# Side-chain changes in a minibinder against ribosomal protein uL10

A phenylalanine surrounded by aliphatic side chains marks the middle of this site on large ribosomal subunit protein uL10. The starting design, a 63-residue minibinder, laid two helices across it. Every structure and binding outcome here was computed, and nothing was measured.

Target sequence: MPSAKILAQKQAELDVLVGKLKNANAGVLVDYSGITVEQDTKLRASFRKSGVEYKVYKNTMTSRACDEVGYAEMKDLLKGMTALAISESDPVAPAKIAKKFADDIETFDIKGGFLDGKVISRDEIMALADIPSKEELIAKFMGSIRSPIYKFAYALQAIIDKNGEESGETASAEETAPTEEAAQPESEA

Starting binder: GKSPEELAEEAMKRVMPKIEKMFKEFLKELSKNEAFAEIIYKKLVKEVMDVIEKELKEEVKNQ

The two are predicted to dock like this:
Amino acid sequence: MPSAKILAQKQAELDVLVGKLKNANAGVLVDYSGITVEQDTKLRASFRKSGVEYKVYKNTMTSRACDEVGYAEMKDLLKGMTALAISESDPVAPAKIAKKFADDIETFDIKGGFLDGKVISRDEIMALADIPSKEELIAKFMGSIRSPIYKFAYALQAIIDKNGEESGETASAEETAPTEEAAQPESEA
Amino acid sequence: GKSPEELAEEAMKRVMPKIEKMFKEFLKELSKNEAFAEIIYKKLVKEVMDVIEKELKEEVKNQ
Repeated sequence: MPSAKILAQKQAELDVLVGKLKNANAGVLVDYSGITVEQDTKLRASFRKSGVEYKVYKNTMTSRACDEVGYAEMKDLLKGMTALAISESDPVAPAKIAKKFADDIETFDIKGGFLDGKVISRDEIMALADIPSKEELIAKFMGSIRSPIYKFAYALQAIIDKNGEESGETASAEETAPTEEAAQPESEA
Repeated sequence: GKSPEELAEEAMKRVMPKIEKMFKEFLKELSKNEAFAEIIYKKLVKEVMDVIEKELKEEVKNQ
């Protein structure tokens, strides 16, 4: 039978995992069976680079944590060689990285996960993985609005140039023409 | 009247909500899932708007 010290250590580990699951934006359960040491090293490095925590817990530990957090639907996935990848900062990174390795490694598979406190299916994780990660998403959005950005910057600079002798560093912008055409009073008409 | 700095800040306040709306629509198109788009928007909007505001100010300085 486990000693009182060992039982206390397991309870502390459970409490830590429950806290991590509650604080995470997203998490993914993966089947890591059959991966080599070299593949595991690359996988862990990729998760670490993106700030994703990747860790193997005993399935009974994760199952108990799911009960406490309200992720009961994930418990059926906790069979075999299962690992958990979670992020507190990027809702897409765990799914995206897991899918990258699942595409390259036939035995490595995504089982399901959670997003913003809700359990989501494998198909939903795969769809989430198609969304760019935080850094890529910002870059893509910036690229998609580059023309409007330049238009706004030009309008702001025109305001600064009009008042350049007293200018600060910030500027005012009207996205298009001025809101009011007050320069046309009815005087001549 | 208002200083050029005050006018610039007021215009920025008017522009940034328009860009935020564009970000929301961008996420809807990208994710093809409105629920995912709303969650990602909620989690990222602050950081994205801060980046865009900084970029816009720098574009004005570099014009």

Each mutant was compared with the parent, meaning the best design up to that point. All changes were in the binder.

## The helical face, from target Leu137 to Leu156

A11T made predicted binding weaker. In the binder's first helix, Ala11 had rested against target Leu156, and the mutant could not be placed with confidence. Threonine branches at its beta carbon and suits helices less well than alanine, which may explain the loss.

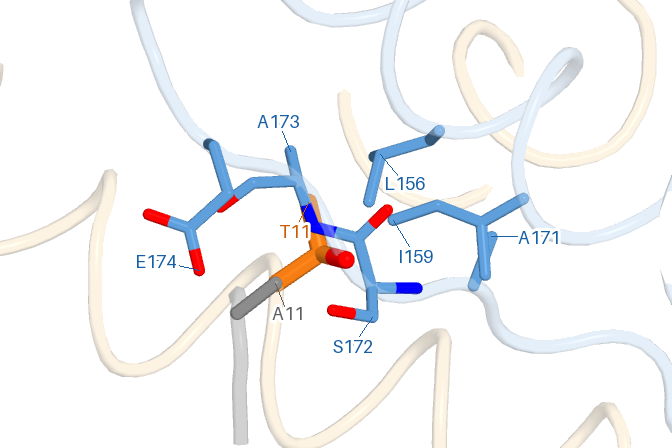
A11T overlaid on the parent's pose, with the old side chain gray, the new one orange, and target residues including Leu156 and Ile159 blue. The close-ups each come from a single predicted structure, whose polar contacts are dashed; the text follows the consensus of the predictions, so the two can differ.

F23V, E47R and E59P together were expected to reduce affinity sharply. Binder Phe23 had covered target Leu137 and Phe141, while in the second helix Glu47 formed a salt bridge with target Lys134 and Glu59 touched target Tyr150. No reliable pose emerged. Lost hydrophobic bulk, a reversed charge and a proline within a helix were all plausible causes.

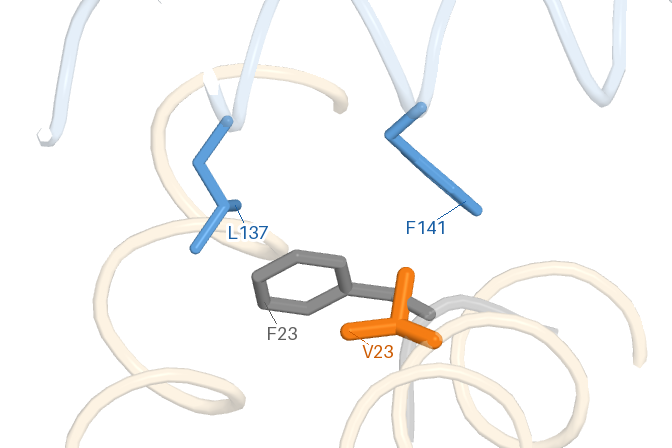
F23V superimposed on the parent's pose, beside target Leu137 and Phe141.

The mutant carrying L44K, E47Y and E55D was far less likely to bind, by the model. Binder Leu44 and Glu47 had both met target Lys134, and Glu55 had lain against target Met142. The new arrangement was uncertain, but adding a positive charge near that lysine while removing its acidic partner could have been costly.

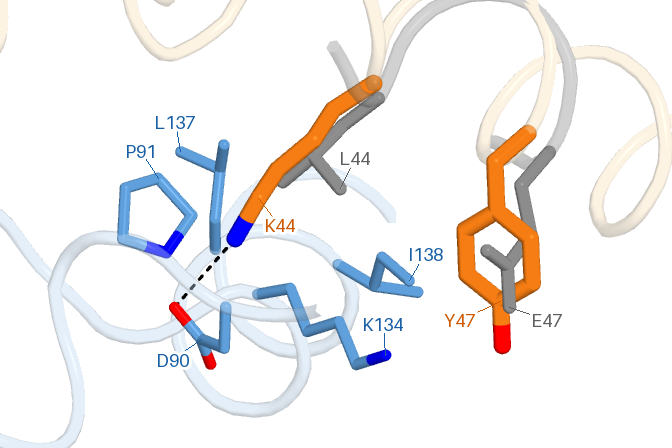
L44K and E47Y with target Lys134, Leu137 and Ile138.

With F23M, E59V and V60N, predicted binding was much weaker. The binder gave up the ring facing target Leu137 and Phe141, the glutamate beside Tyr150, and a nonpolar contact with Ala153 and Leu156. Asparagine seemed poorly suited to that last patch, though with simultaneous changes and no dependable pose, the blame could not be assigned.

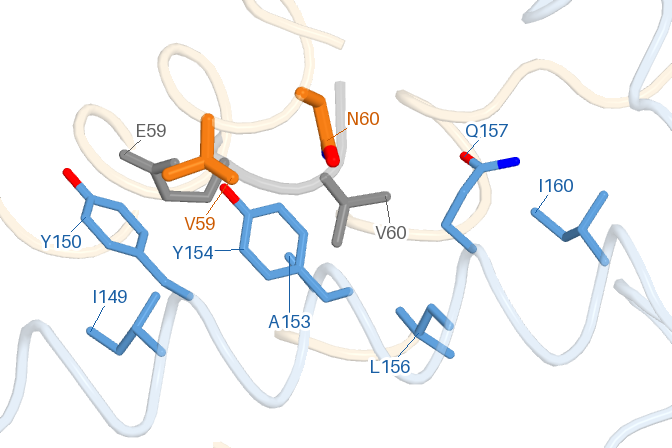
E59V and V60N near target Tyr150, Ala153 and Leu156.

F26I alone was enough to cut expected affinity greatly. Binder Phe26, in the first helix, had spanned target Leu137, Lys140 and Phe141, whereas the mutant found no convincing placement. A shorter, branched side chain probably could not cover the same surface as the flat ring. The starting design remained the parent.

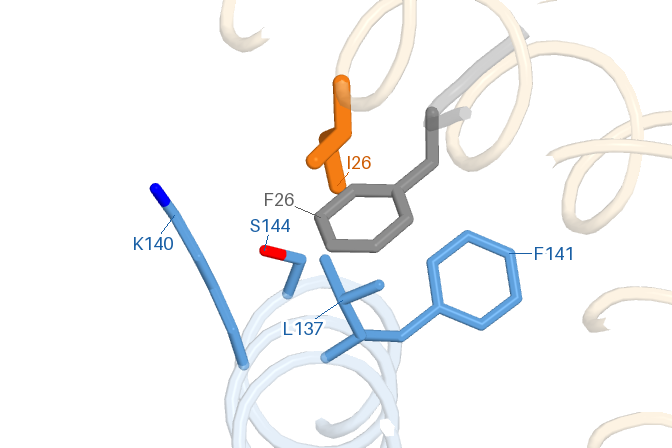
F26I with target Leu137, Lys140 and Phe141.

I19F strengthened predicted binding and was carried forward. Binder Ile19 had touched target Phe141 and Phe152; the phenylalanine reached Ile145, Ile149 and Pro178 instead. Elsewhere, binder Ala8, Val15 and Glu47 picked up target Ile160, Ala177 and Ile138, respectively, while binder Ile52 lost Phe141. The larger side chain may have filled the hydrophobic surface better and shifted how both helices sat.

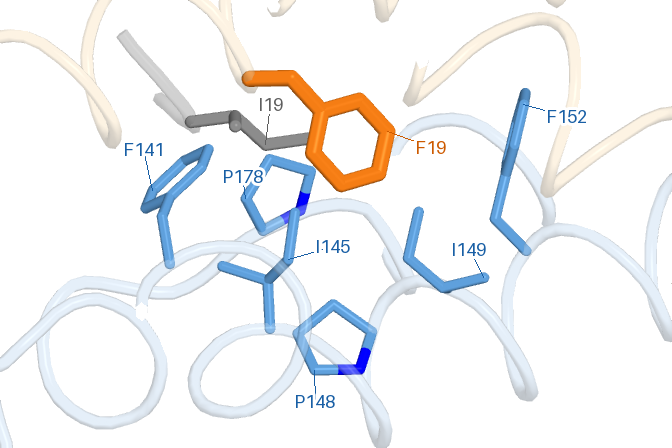
I19F among target Phe141, Ile145, Ile149, Phe152 and Pro178.

Combining M22Y, E29I and I40L left the model far less likely to favor binding. Binder Met22 had lain across target Phe141, Ile145 and the C-terminal tail, with binder Glu29 at target Pro185 and binder Ile40 at target Ile131. The mutant's contacts could not be trusted. A rigid tyrosine might have fitted poorly where flexible methionine had been, but that change was not isolated.

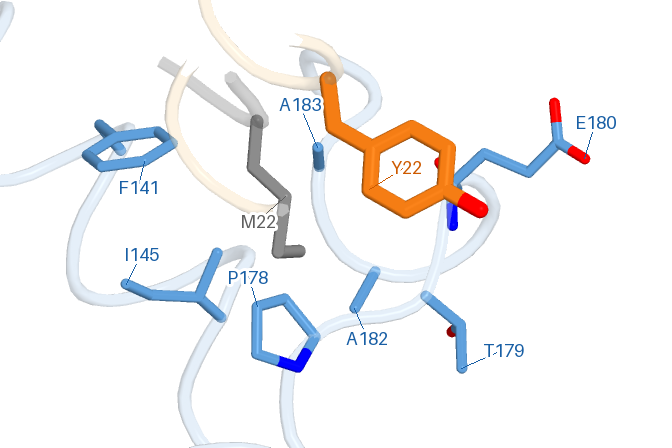
M22Y laid onto the parent's pose, near target Phe141, Ile145 and Pro178.

V51K with E59L left predicted binding about the same, so the parent stayed. Binder Lys51 kept valine's contact with target Met142 and added Ile138, while Leu59 met target Tyr150 and Ala153 just as glutamate had. Binder Val15 lost target Ala177. In this pairing, position 59 apparently did not need its charge.

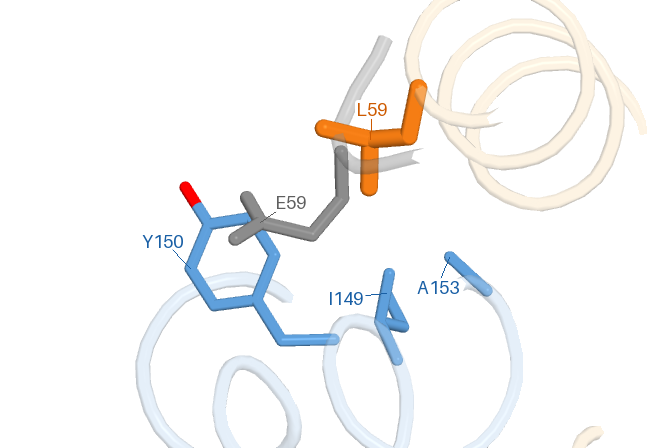
E59L beside target Ile149, Tyr150 and Ala153.

A large drop in expected affinity followed M22Y, F23W and V48I. All three original binder residues had touched target Phe141, along with neighbors such as Ile145, Leu137 and Ile138. Enlarging them together may have overcrowded the center of the site, although there was no reliable pose to confirm it.

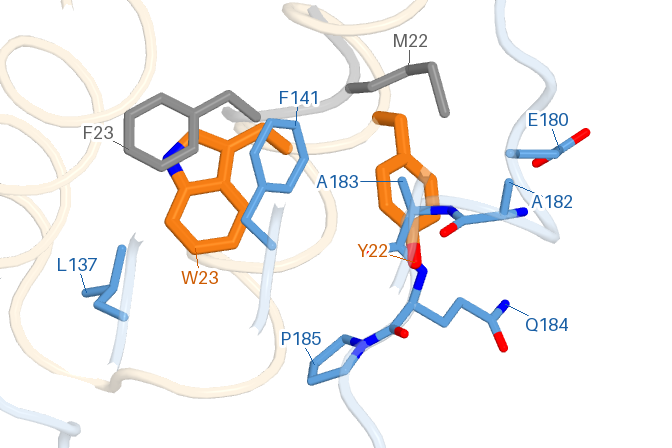
M22Y and F23W overlaid on the parent's pose, with target Leu137 and Phe141.

## The region around target Asp116 and Ile131

I39V and K43N were expected to enhance affinity, and both entered the parent. In the binder's second helix, Val39 retained isoleucine's contacts with target Leu115 and Asp116. Asn43 preserved the hydrogen bond to target Asn25, but its packing moved from that residue to target Pro91. Shorter side chains may have settled more easily against these loops, though neither change could be credited alone.

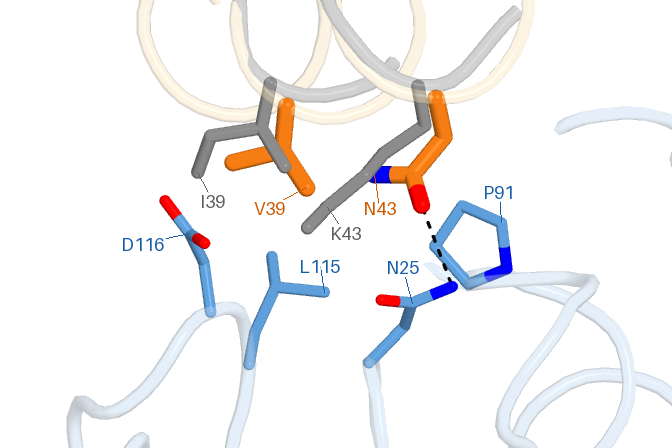
I39V and K43N with target Asn25, Pro91, Leu115 and Asp116.

Predicted binding became much weaker with L27W. Binder Leu27 had touched target Leu137, and tryptophan reached Ile131 as well. Binder Val51 also gained target Ile138, but binder Phe23 lost its hold on Leu137. The bulky indole may have disturbed existing packing that was worth more than the added contacts.

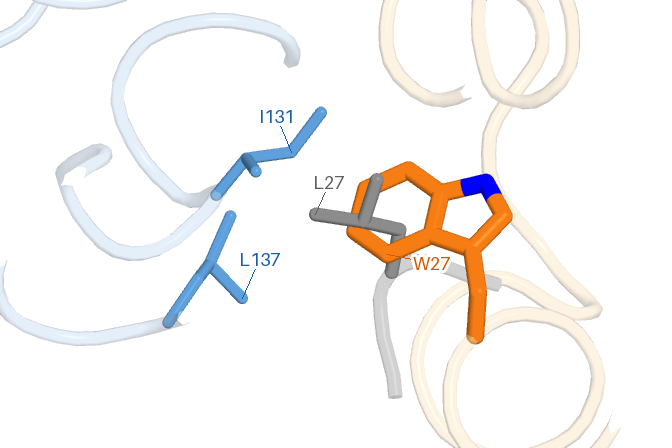
L27W next to target Ile131 and Leu137.

## Along the rim: target Asn163, Met142 and Lys118

P4N made no appreciable difference to expected affinity and was not kept. Near the binder's N terminus, Pro4 had leaned on target Ile160 and Asn163; asparagine kept the former contact and hydrogen-bonded to the latter. Binder Ala11 and Met12 gained target Phe152 and binder Ile52 regained Phe141, while Ala8 lost target Ile160. An exposed hydrogen bond often earns little because water competes for it, which may have applied here.

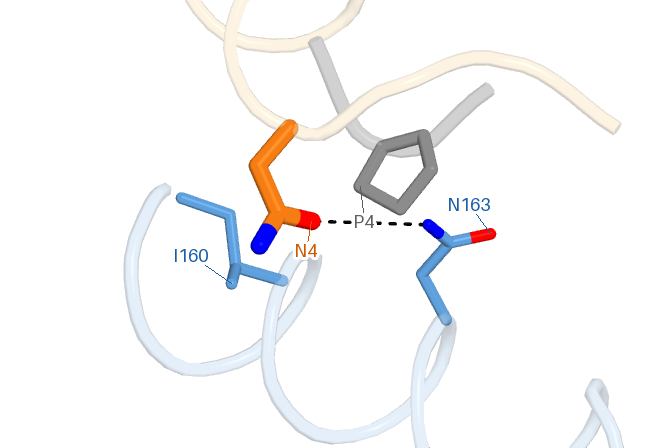
P4N with target Ile160 and Asn163.

The V51Y mutant was about as likely to bind as the parent, by the model, and was set aside too. Tyrosine added target Ile138 to valine's contact with Met142, as lysine had done earlier. Simply reaching Ile138 from this position seemed to bring little.

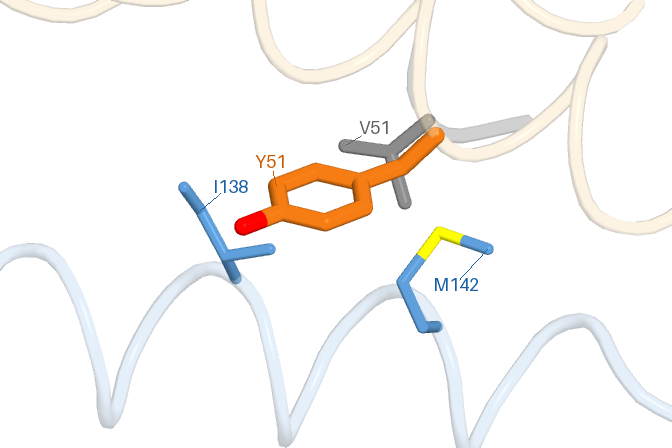
V51Y beside target Ile138 and Met142.

Together, L7I, A11E and V51K gave stronger predicted binding and formed the next parent. Binder Leu7 had only grazed target Ile159, whereas Ile7 met Ile160 and Asn163. Binder Glu11 made firmer contact with target Phe152, Leu156 and Ile159, which alanine had merely brushed in this parent, and Lys51 again spanned target Ile138 and Met142. Binder Met12, Ile52 and Glu59 gained target Phe152, Phe141 and Ile149, respectively, while Ala8 lost target Ile160.

Unlike threonine, glutamate is comfortable in a helix, and its methylenes can cover nonpolar surface while its charge points away. That may have helped at position 11, but the gain belonged to the set.

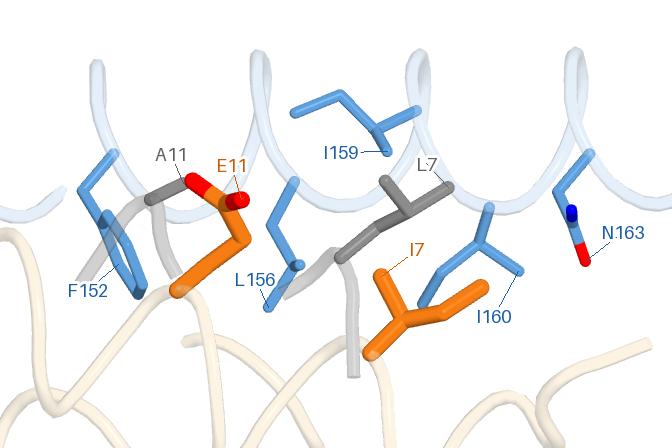
L7I and A11E near target Phe152, Leu156, Ile159, Ile160 and Asn163.

A35F raised expected affinity and was retained. Binder Ala35, early in the second helix, had no consistent partner, while phenylalanine reached Leu115 and Lys118 on the target's strands. Farther along, binder Glu55 gained target Ile149. The ring probably extended the interface by covering the leucine and the aliphatic stem of the lysine.

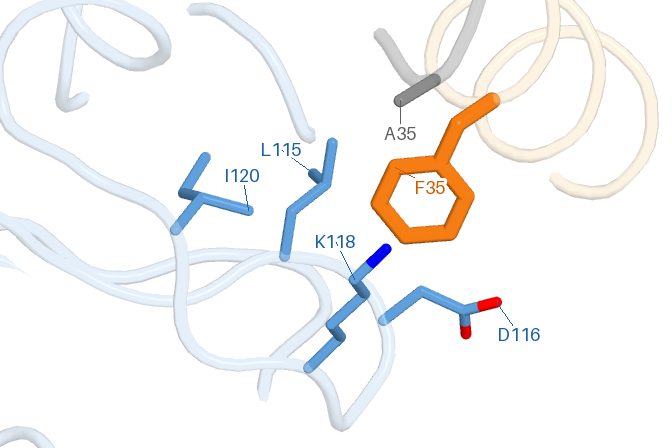
A35F with target Leu115, Asp116, Lys118 and Ile120.

## The interface as a whole

The best design combined L7I, A11E, I19F, A35F, I39V, K43N and V51K, and its predicted binding was far stronger than that of the starting binder.

Final binder: GKSPEEIAEEEMKRVMPKFEKMFKEFLKELSKNEFFAEVIYKNLVKEVMDKIEKELKEEVKNQ

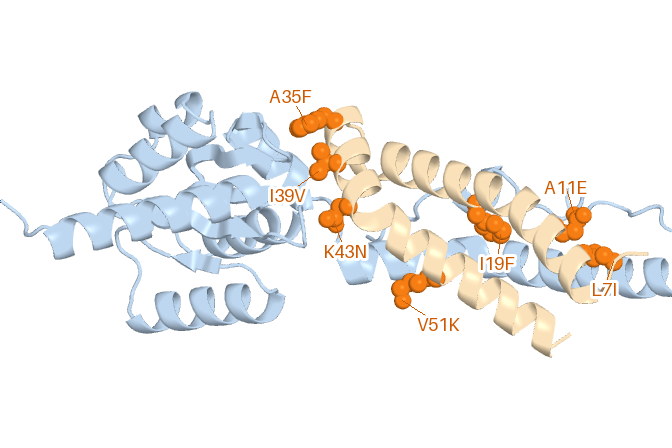
The final complex, with the target pale blue, the binder pale orange, and side chains that differ from the start as orange spheres.

The predictions favored a closely fitted hydrophobic center, with binder Met22, Phe23, Phe26, Leu27 and Val48 around target Leu137 and Phe141. Single changes supported phenylalanine at binder positions 19, 26 and 35, and leucine over tryptophan at 27. Evidence for the compact Val39 and Asn43, and for Ile7 and Glu11, came only from combinations. Binder Glu47 kept its salt bridge to target Lys134, while positions 4, 51 and 59 allowed some variety.

The predictions disfavored threonine at binder position 11, isoleucine at 26 and extra bulk at 27. Less directly, they argued against resizing Phe23, crowding target Phe141, putting positive charge beside target Lys134, making binder position 60 polar, or placing proline in the second helix.